The target is an HPt domain-containing protein from Sphingobacterium, possibly just one domain of it: MSKFKIINPEVLKSSMMNNMEMVKQLINLYLTQGKVDFETLQSAVEARDLQEVASKSHHIKPTMEYIGATDLRILFQELEQKAKKNEPSDVIEETFSRLKKDFDTAMIELEAYSTSLVDA

The starting binder is a nanobody: QVQLQESGGGLVQAGGSLRLSCAVSGIDFDDWWYYWYRQAPGKQRELVAIIAFYGNTFYADSAKGRFTISRDNTKNTVYLQMDNLKPEDTAVYYCNAKLPKEEYWGQGTQVTVSS

Modelled complex:
């Protein structure tokens, strides 16, 4: 009776109108393009480029809704707002650390869910 | 007020092409996914194509290879290019913007394909 902590498979299925072939394509998009976008955000945090941190957080934020990752959406919003306000780097890094933990969990959950969809 | 307004429908001969447009206002266009659906008389509404905010596209089997969904974020407009049209493509086509908790529909545009 394991439940996903970060993603919501029912929301993800609904985003693709319960078309399971499209669900598999969507998961692959997150596991490829989604990871690349997150790595770009991580680089911006490390470089202390707050304009880029805000921009990338804003860009990624709505994508979390289509996989039902509401906690992630909230954290991306927090990071975006803190970057726009020029908050201290330790605040930015602390928020990013929480975000990275949950994002990495979501990628693991997407992989696990995708594996559960493999044709027997 | 959120509005999705389809245009570009009409009568076309089989083998012909049409380009549908969906002008979107009242939401942050760039952040939404957009869907085209169609409904033929006496049939259930069916998905035709999806475009994600990254520009990635997804197609129903009936549309693959003939239809192309696209978006122009500078014009807040979604397109459906329909090539090699068949009488079976005759339907009302609907533009849809969707989030898990929220969706908006256009009024639809009629596409009629004659033999």
């Amino acid at each position: 009776m394991s439940k996903f902590k970060i993603i919501n498979p029912e929301v993800l299925k609904s985003s693709m109108m319960n078309n399971m072939e499209m669900v598999k394509q969507l998961i692959n998009l997150y596991l490829t393009q989604g990871k690349v976008d997150f790595e770009t955000l991580q680089s911006a945090v490390e470089a202390r480029d707050l304009q880029e941190v805000a921009s990338k957080s804003h860009h990624i934020k709505p994508t979390m809704e289509y996989i039902g990752a509401t906690d992630l959406r909230i954290l991306f919003q927090e990071l975006e707002q803190k970057a726009k306000k020029n908050e201290p780097s330790d605040v930015i890094e602390e928020t990013f650390s929480r975000l990275k933990k949950d994002f990495d969990t979501a990628m693991i959950e997407l992989e696990a869910y995708s594996t559960s969809l493999v044709d027997a | 007020q959120v509005q999705l307004q389809e245009s570009g429908g009409g009568l076309v001969q089989a083998g012909g092409s049409l380009r549908l447009s969906c002008a979107v206002s009242g939401i942050d266009f760039d952040d939404w996914w957009y869907y085209w659906y169609r409904q033929a008389p006496g049939k259930q509404r069916e998905l035709v194509a999806i475009i994600a905010f990254y520009g990635n596209t997804f197609y129903a089997d009936s549309a693959k290879g003939r239809f192309t969904i696209s978006r122009d974020n500078t014009k807040n407009t979604v397109y459906l290019q329909m090539d090699n049209l068949k009488p079976e493509d005759t339907a009302v086509y609907y533009c849809n913007a969707k989030l898990p908790k929220e969706e908006y529909w256009g009024q639809g545009t009629q596409v009629t394909v004659s033999s």

The site is mostly helical. It takes in target residues from Val11 to Asp37, including a loop bearing Met17, and a second stretch from His58 to Tyr66. Numbering runs sequentially along each chain, not by an antibody scheme. Every structure here, and every gain, loss or tie in binding, is computed rather than measured.

Each variant is built on the reference, the best design so far, and compared with it. Changes are always in the binder. The first reference is the starting nanobody, which has no reliable modelled position on the target.

Introduce Trp32→Tyr and Trp33→Gln in CDR1, and what you get is an improvement in predicted binding. The binder now settles into place, with its Gln33 resting against target Tyr66 and linked to it by a backbone hydrogen bond, while its Tyr32 only grazes that residue. Shedding two bulky indoles may let the loop approach. This becomes the reference.

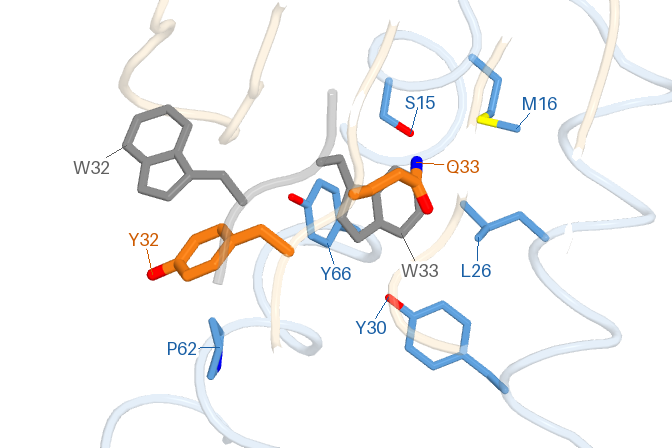
Trp32→Tyr and Trp33→Gln near target Ser15, Met16 and Tyr66, with old side chains gray, new ones orange and target residues blue. Throughout, dashed lines are the polar contacts of just the one model drawn; the discussion ignores those that don't recur across predictions.

Next come Tyr54→Phe in CDR2 and Lys98→Arg in CDR3: predicted binding worsens. In the reference, binder Tyr54 lies against target Gln33 and Asp37, hydrogen bonding to the latter, and binder Lys98 makes a backbone hydrogen bond to target Tyr66. The variant cannot be placed reliably, so the cause is unclear, and the reference stays.

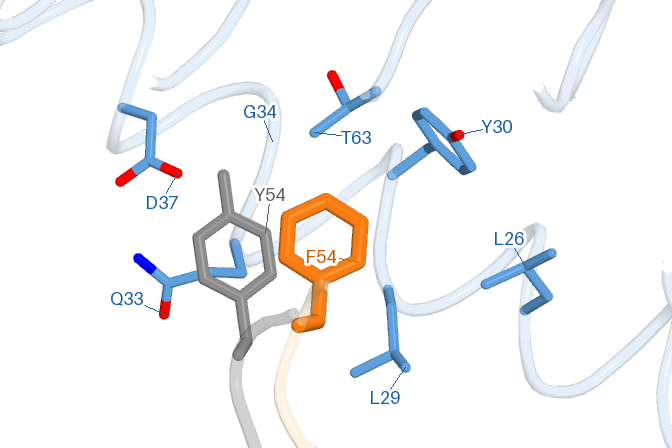
Tyr54→Phe with target Tyr30, Gln33 and Asp37.

Predicted binding after Tyr35→Arg in CDR1, Tyr54→Ile and Leu99→Trp in CDR3: greatly reduced. Binder Tyr35 had hydrogen bonded to the backbone of target Ser15, and Leu99 had leaned on target Tyr66. With both replaced and the ring at 54 gone too, no dependable pose remains.

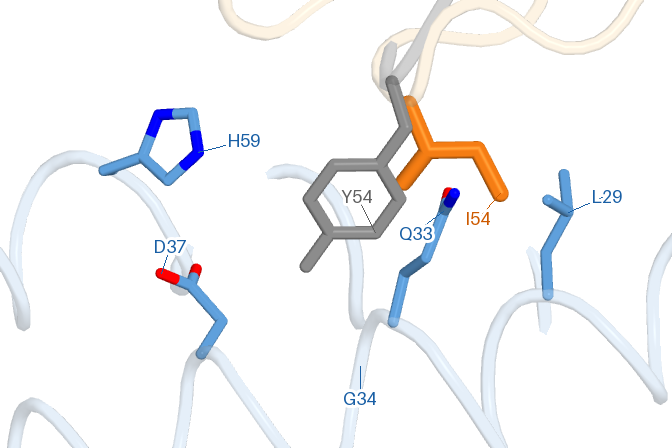
Tyr54→Ile, laid onto the earlier design's pose, with target Gln33, Gly34 and Asp37.

Against the target, Phe53→Leu in CDR2 makes for a better predicted binder. Both side chains touch target Thr63 and Tyr66, but leucine trades Tyr30 for Pro62. Binder Tyr54 now reaches target Tyr30 and Thr63, suggesting that a smaller neighbor lets it nestle in. The gain comes despite lost hydrogen bonds from binder Tyr54 to target Asp37 and binder Asp31 to target His59. Leu53 is carried forward.

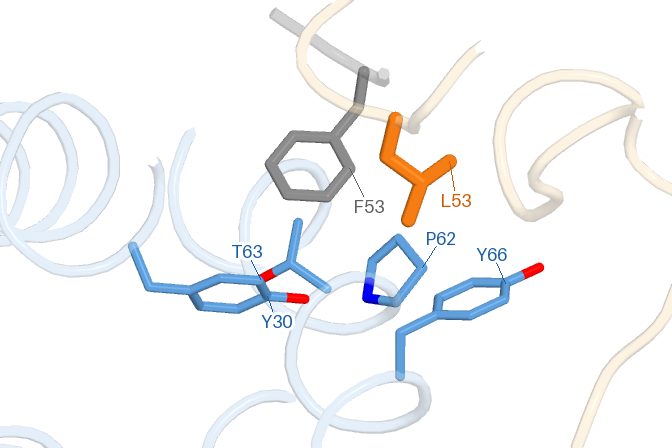
Phe53→Leu with target Tyr30, Pro62, Thr63 and Tyr66.

The model says that Ala52→Phe, Tyr54→Phe and Tyr59→Val, all in CDR2, weaken the interface. Phe52 reaches target Met16, Phe54 adds target Leu29 and Gly34, and Val59 gives up a faint touch on target Met22. However, binder Ile50 and Phe58 both lose Met16, so the new ring at 52 may be displacing its neighbors.

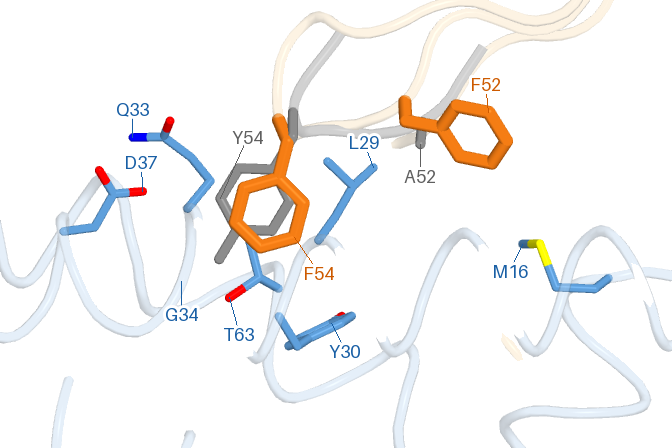
Ala52→Phe and Tyr54→Phe with target Met16, Leu29, Tyr30 and Gln33.

The outcome of Gln33→Ser with Tyr54→Asn is a large predicted loss. The model finds no convincing pose. These short polar side chains probably cannot cover what their predecessors did: target Tyr66 for position 33, and target Tyr30, Gln33 and Thr63 for position 54.

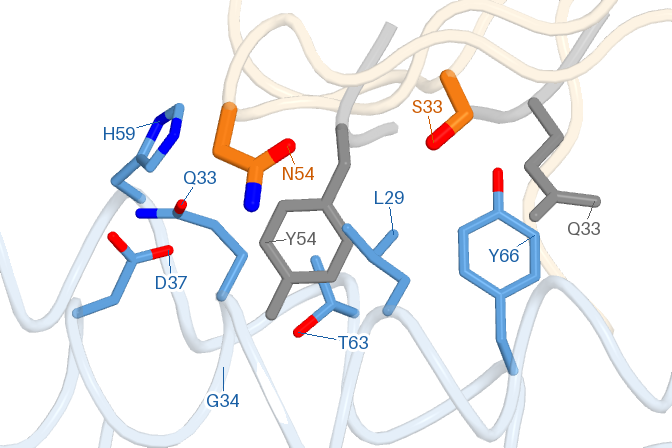
Gln33→Ser and Tyr54→Asn with target Gln33, Thr63 and Tyr66.

Introduce Asp31→Glu in CDR1, and you get essentially no shift in predicted binding. The longer acid keeps the contact with target Pro62 and adds a salt bridge to target Arg73. An ion pair may barely repay the cost of shedding its water. The reference keeps Asp31.

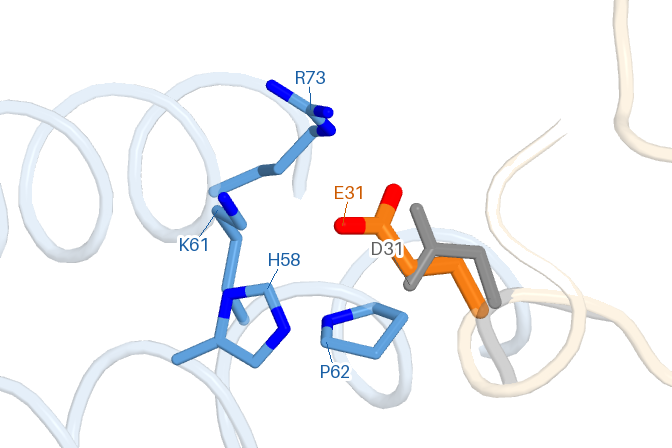
Asp31→Glu with target Pro62 and Arg73.

With Asp28→Thr, Asp31→Val and Tyr35→Leu, all in CDR1, predicted binding worsens sharply. Thr28 moves from the fringe of target His58 onto His59, which Val31 also touches. Leu35 meets target Met17 but abandons Ser15. The whole binder shifts, separating its Ile50 from target Met16 and its Leu53 from target Pro62, so the new contacts may simply reflect a poorer seating.

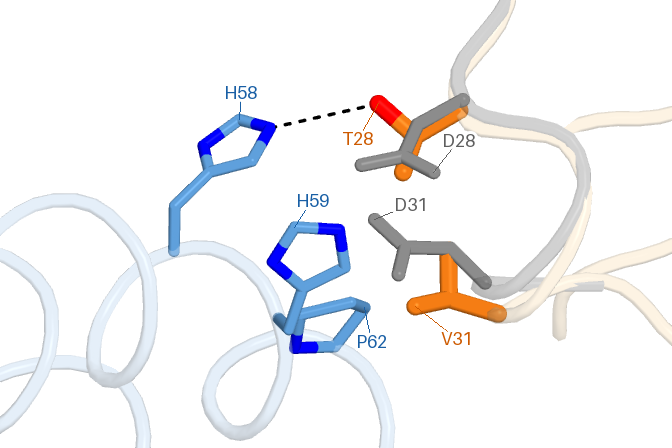
Asp28→Thr and Asp31→Val, with the old binder laid onto the new pose, beside target His58, His59 and Pro62.

Modelled binding after Asp28→Glu, Gln33→Glu and Phe58→Gln in CDR2: far weaker, with no trustworthy pose. Binder Asp28 had hardly been involved, but Phe58 had covered target Met16, Met22 and Gln25. Glutamine may suit that largely greasy patch poorly, and a charge at 33 may be unwelcome against target Tyr66.

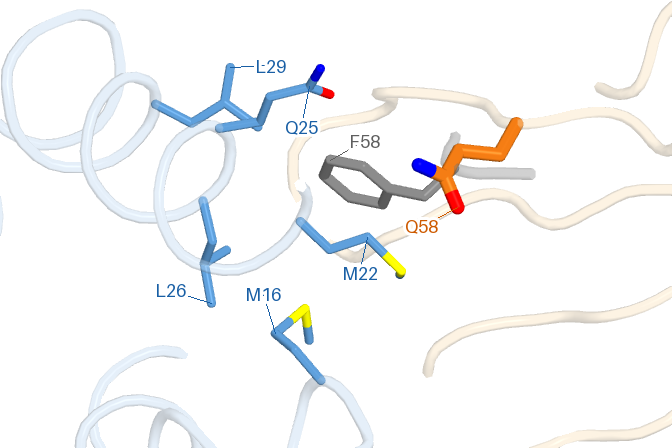
Phe58→Gln with target Met16, Met22 and Gln25.

Tyr35→Val with Tyr54→His makes for a much worse predicted binder, one the model cannot confidently place. The tyrosines had engaged target Ser15 on one side and target Tyr30, Gln33 and Thr63 on the other. Both replacements are smaller and plausibly leave gaps.

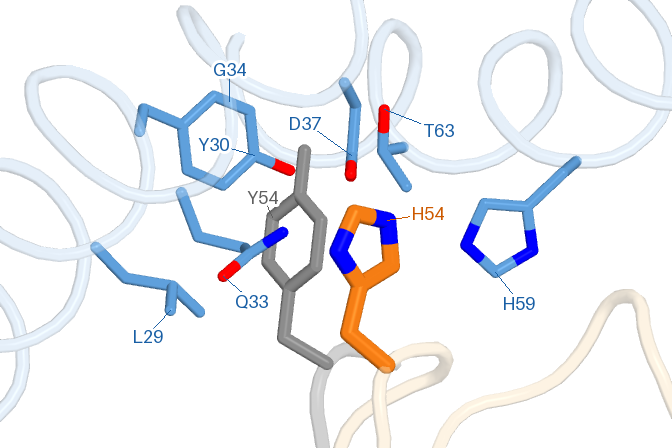
Tyr54→His with target Tyr30, Gln33 and Thr63.

The model says that Gln33→Val, Ile50→Asn in CDR2 and Pro100→Gln in CDR3 greatly weaken the interface. Its pose becomes uncertain. Binder Ile50 and Pro100 had offered nonpolar surface to target Met16 and Val11, a job amides do poorly, while branched valine might disturb the backbone bond to target Tyr66.

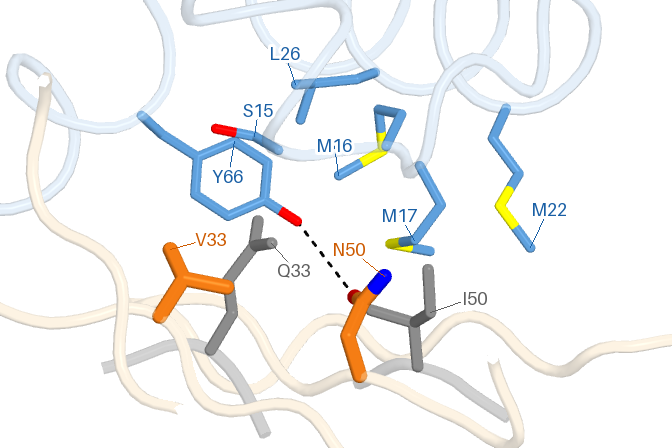
Gln33→Val and Ile50→Asn with target Met16 and Tyr66.

The outcome of Asp31→Ala, Tyr35→Trp and Lys98→Met is a steep fall in predicted binding. The original residues had met target Pro62, Ser15 and Met17 respectively, with Lys98 also bonded to target Tyr66. Tryptophan may be too large here, but without a credible pose the cause stays open.

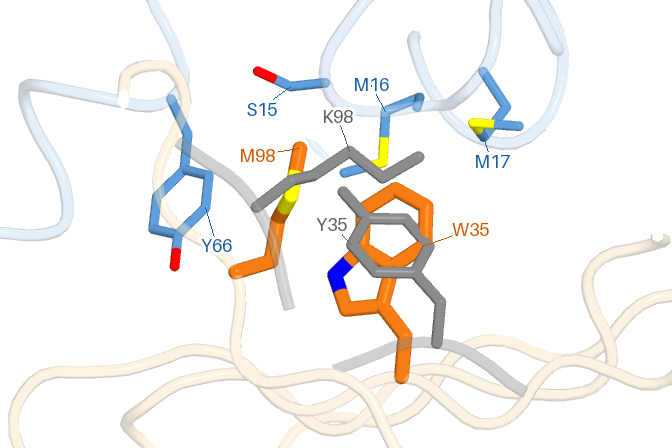
Tyr35→Trp and Lys98→Met with target Ser15, Met17 and Tyr66.

Introduce Leu53→Met and Phe58→Tyr, and what you get is a large decline in predicted binding. Both keep their partners, and Tyr58 even adds a hydrogen bond to the backbone of target Met22. Elsewhere, binder Tyr37 and Lys98 lose target Met17 while binder Tyr35 gains it. The contacts do not explain so large a drop.

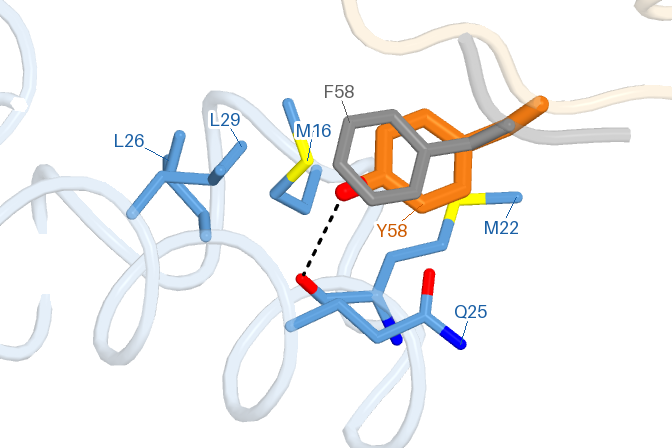
Phe58→Tyr with target Met16, Met22 and Gln25.

For Ile50→Ala with Phe58→Gln, predicted binding worsens greatly and no firm pose emerges. Both original side chains had pressed on target Met16, and Phe58 also on Met22. Removing so much nonpolar surface at once probably leaves these methionines poorly covered.

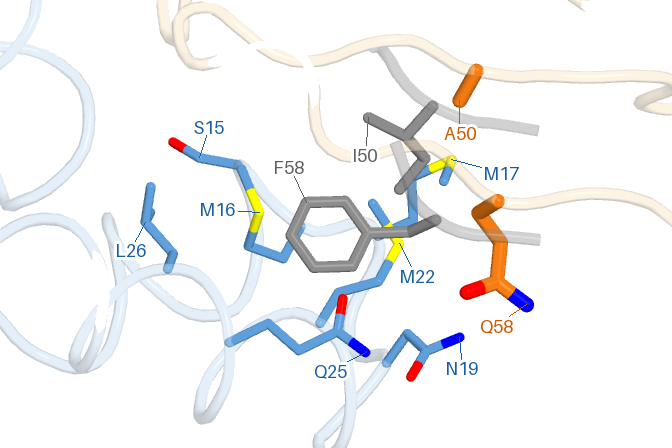
Ile50→Ala and Phe58→Gln with target Met16, Met22 and Gln25.

Predicted binding after Asn56→Leu in CDR2 and Pro100→Val: about the same. Where asparagine touched only target Leu29, leucine also reaches Gln25 and Leu26. Val100 keeps target Val11 and adds Glu65. Binder Ile50 and Phe58 lose target Met16, however, so gains and losses may cancel. Neither change is adopted.

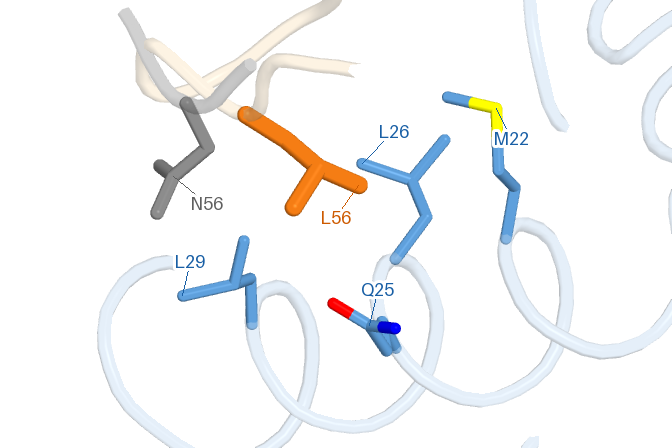
Asn56→Leu with target Gln25, Leu26 and Leu29.

Against the target, Asp30→Glu in CDR1, Asn56→Leu and Leu99→Lys make for a better predicted binder. Leu56 spreads across target Met22, Gln25, Leu26 and Leu29. Lys99 still leans on target Tyr66 and turns a simple contact with Glu65 into a salt bridge, although target Arg73 brings a like charge close. Glu30, replacing an unengaged residue, just brushes target His59 and Pro62. Binder Asp31 also gains a backbone hydrogen bond to target Tyr66. The credit cannot be divided, and all three changes enter the reference.

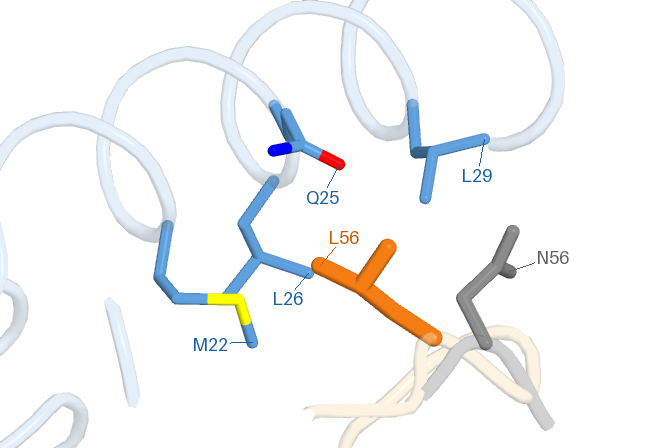
Asn56→Leu with target Met22, Gln25, Leu26 and Leu29.

The model says that Tyr35→Phe with Phe58→His strengthens the interface. Phe35 gives up the hydrogen bond to target Ser15 and lies against Met17, a natural partner for a nonpolar ring. His58 rests on target Met22, as phenylalanine did. Either change could be responsible, and both are carried forward.

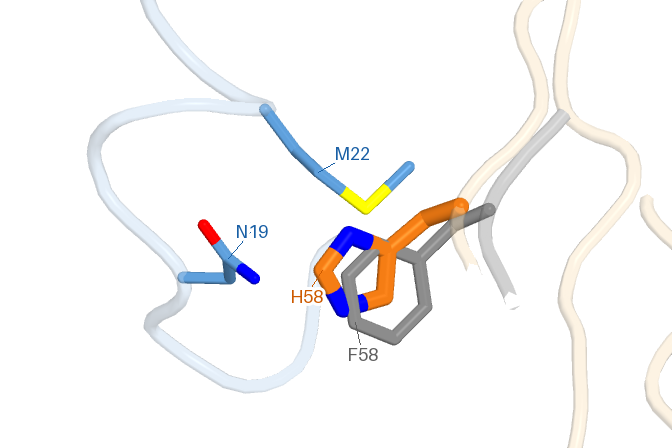
Phe58→His with target Asn19 and Met22.

The outcome of Phe35→Val with Pro100→Gly is a large predicted loss. Valine scarcely reaches target Met17, and glycine loses proline's hold on target Val11, Glu65 and Tyr66. The salt bridge from binder Lys99 to target Glu65 also disappears, perhaps because glycine loosens CDR3.

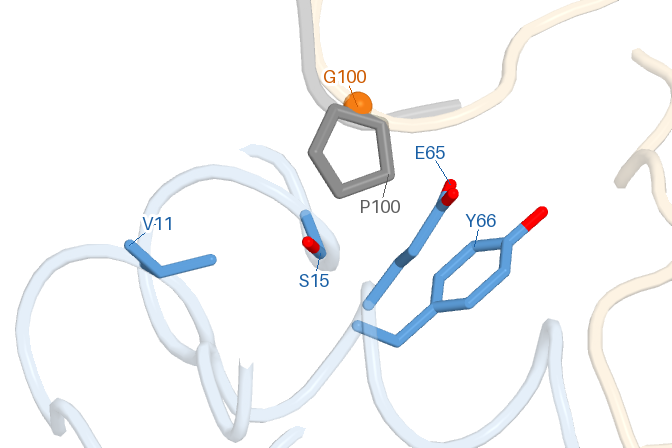
Pro100→Gly with target Val11, Glu65 and Tyr66.

Introduce Phe35→Leu and Ala52→Leu, and you get a decline in predicted binding. Leu35 still touches target Met17. Leu52 keeps target Met16 and adds Met22, but binder Leu56 loses Met22. Bulk at 52 may again compete with a neighbor, or leucine may be an inferior substitute for the ring at 35.

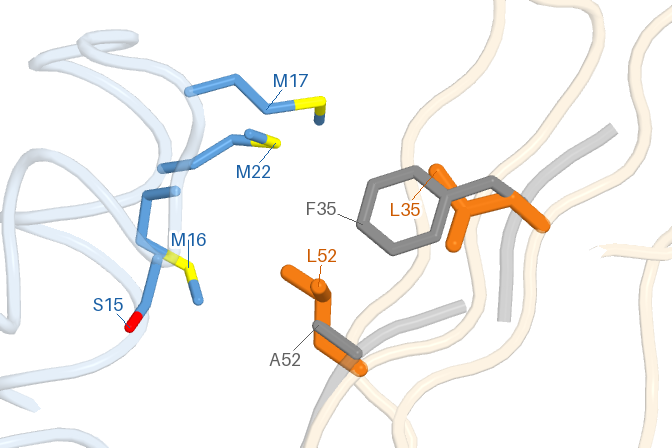
Phe35→Leu and Ala52→Leu with target Met16, Met17 and Met22.

The best design therefore combines Asp30→Glu, Trp32→Tyr, Trp33→Gln, Tyr35→Phe, Phe53→Leu, Asn56→Leu, Phe58→His and Leu99→Lys. It has a confidently modelled interface and is predicted to bind far better than the start.

Its sequence is: QVQLQESGGGLVQAGGSLRLSCAVSGIDFEDYQYFWYRQAPGKQRELVAIIALYGLTHYADSAKGRFTISRDNTKNTVYLQMDNLKPEDTAVYYCNAKKPKEEYWGQGTQVTVSS

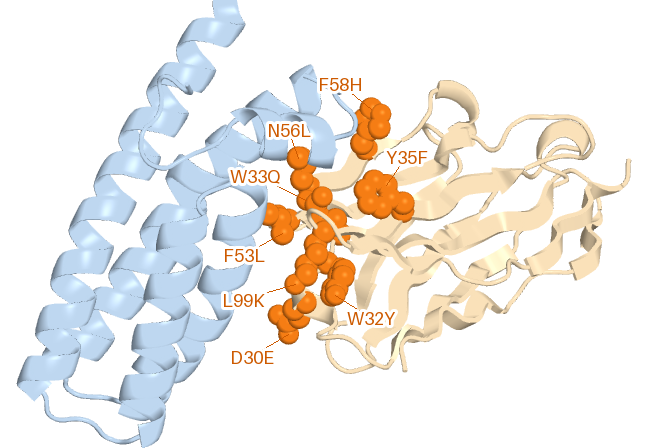
The whole final complex, with the target pale blue, the binder pale orange and side chains that differ from the start as orange spheres.

What the predictions favor against this target is close nonpolar packing, supported by backbone hydrogen bonds. Target Tyr66 is the hub: binder Asp31, Gln33 and Lys98 make backbone hydrogen bonds with it, while Leu53, Lys99 and Pro100 pack around it. CDR2 covers the target surface from Met22 to Gly34, best with leucine at 53, tyrosine at 54 and leucine at 56. The target's methionines are best served by binder Phe35 on Met17, a small Ala52 on Met16, and Ile50 and a compact ring, His58, on Met22. In CDR3, the preferred pairing is a positive charge at 99 facing target Glu65, with proline beside it.

The predictions argue against bulk at binder position 52, small or polar replacements at 50, glutamine at 58, glycine at 100, and giving up the six-membered ring at 35 or the tyrosine at 54. Each of these was tested only alongside other changes, so the warnings are inferences. Finally, an added salt bridge or hydrogen bond does not guarantee a predicted gain, and is best judged by what happens to the packing around it.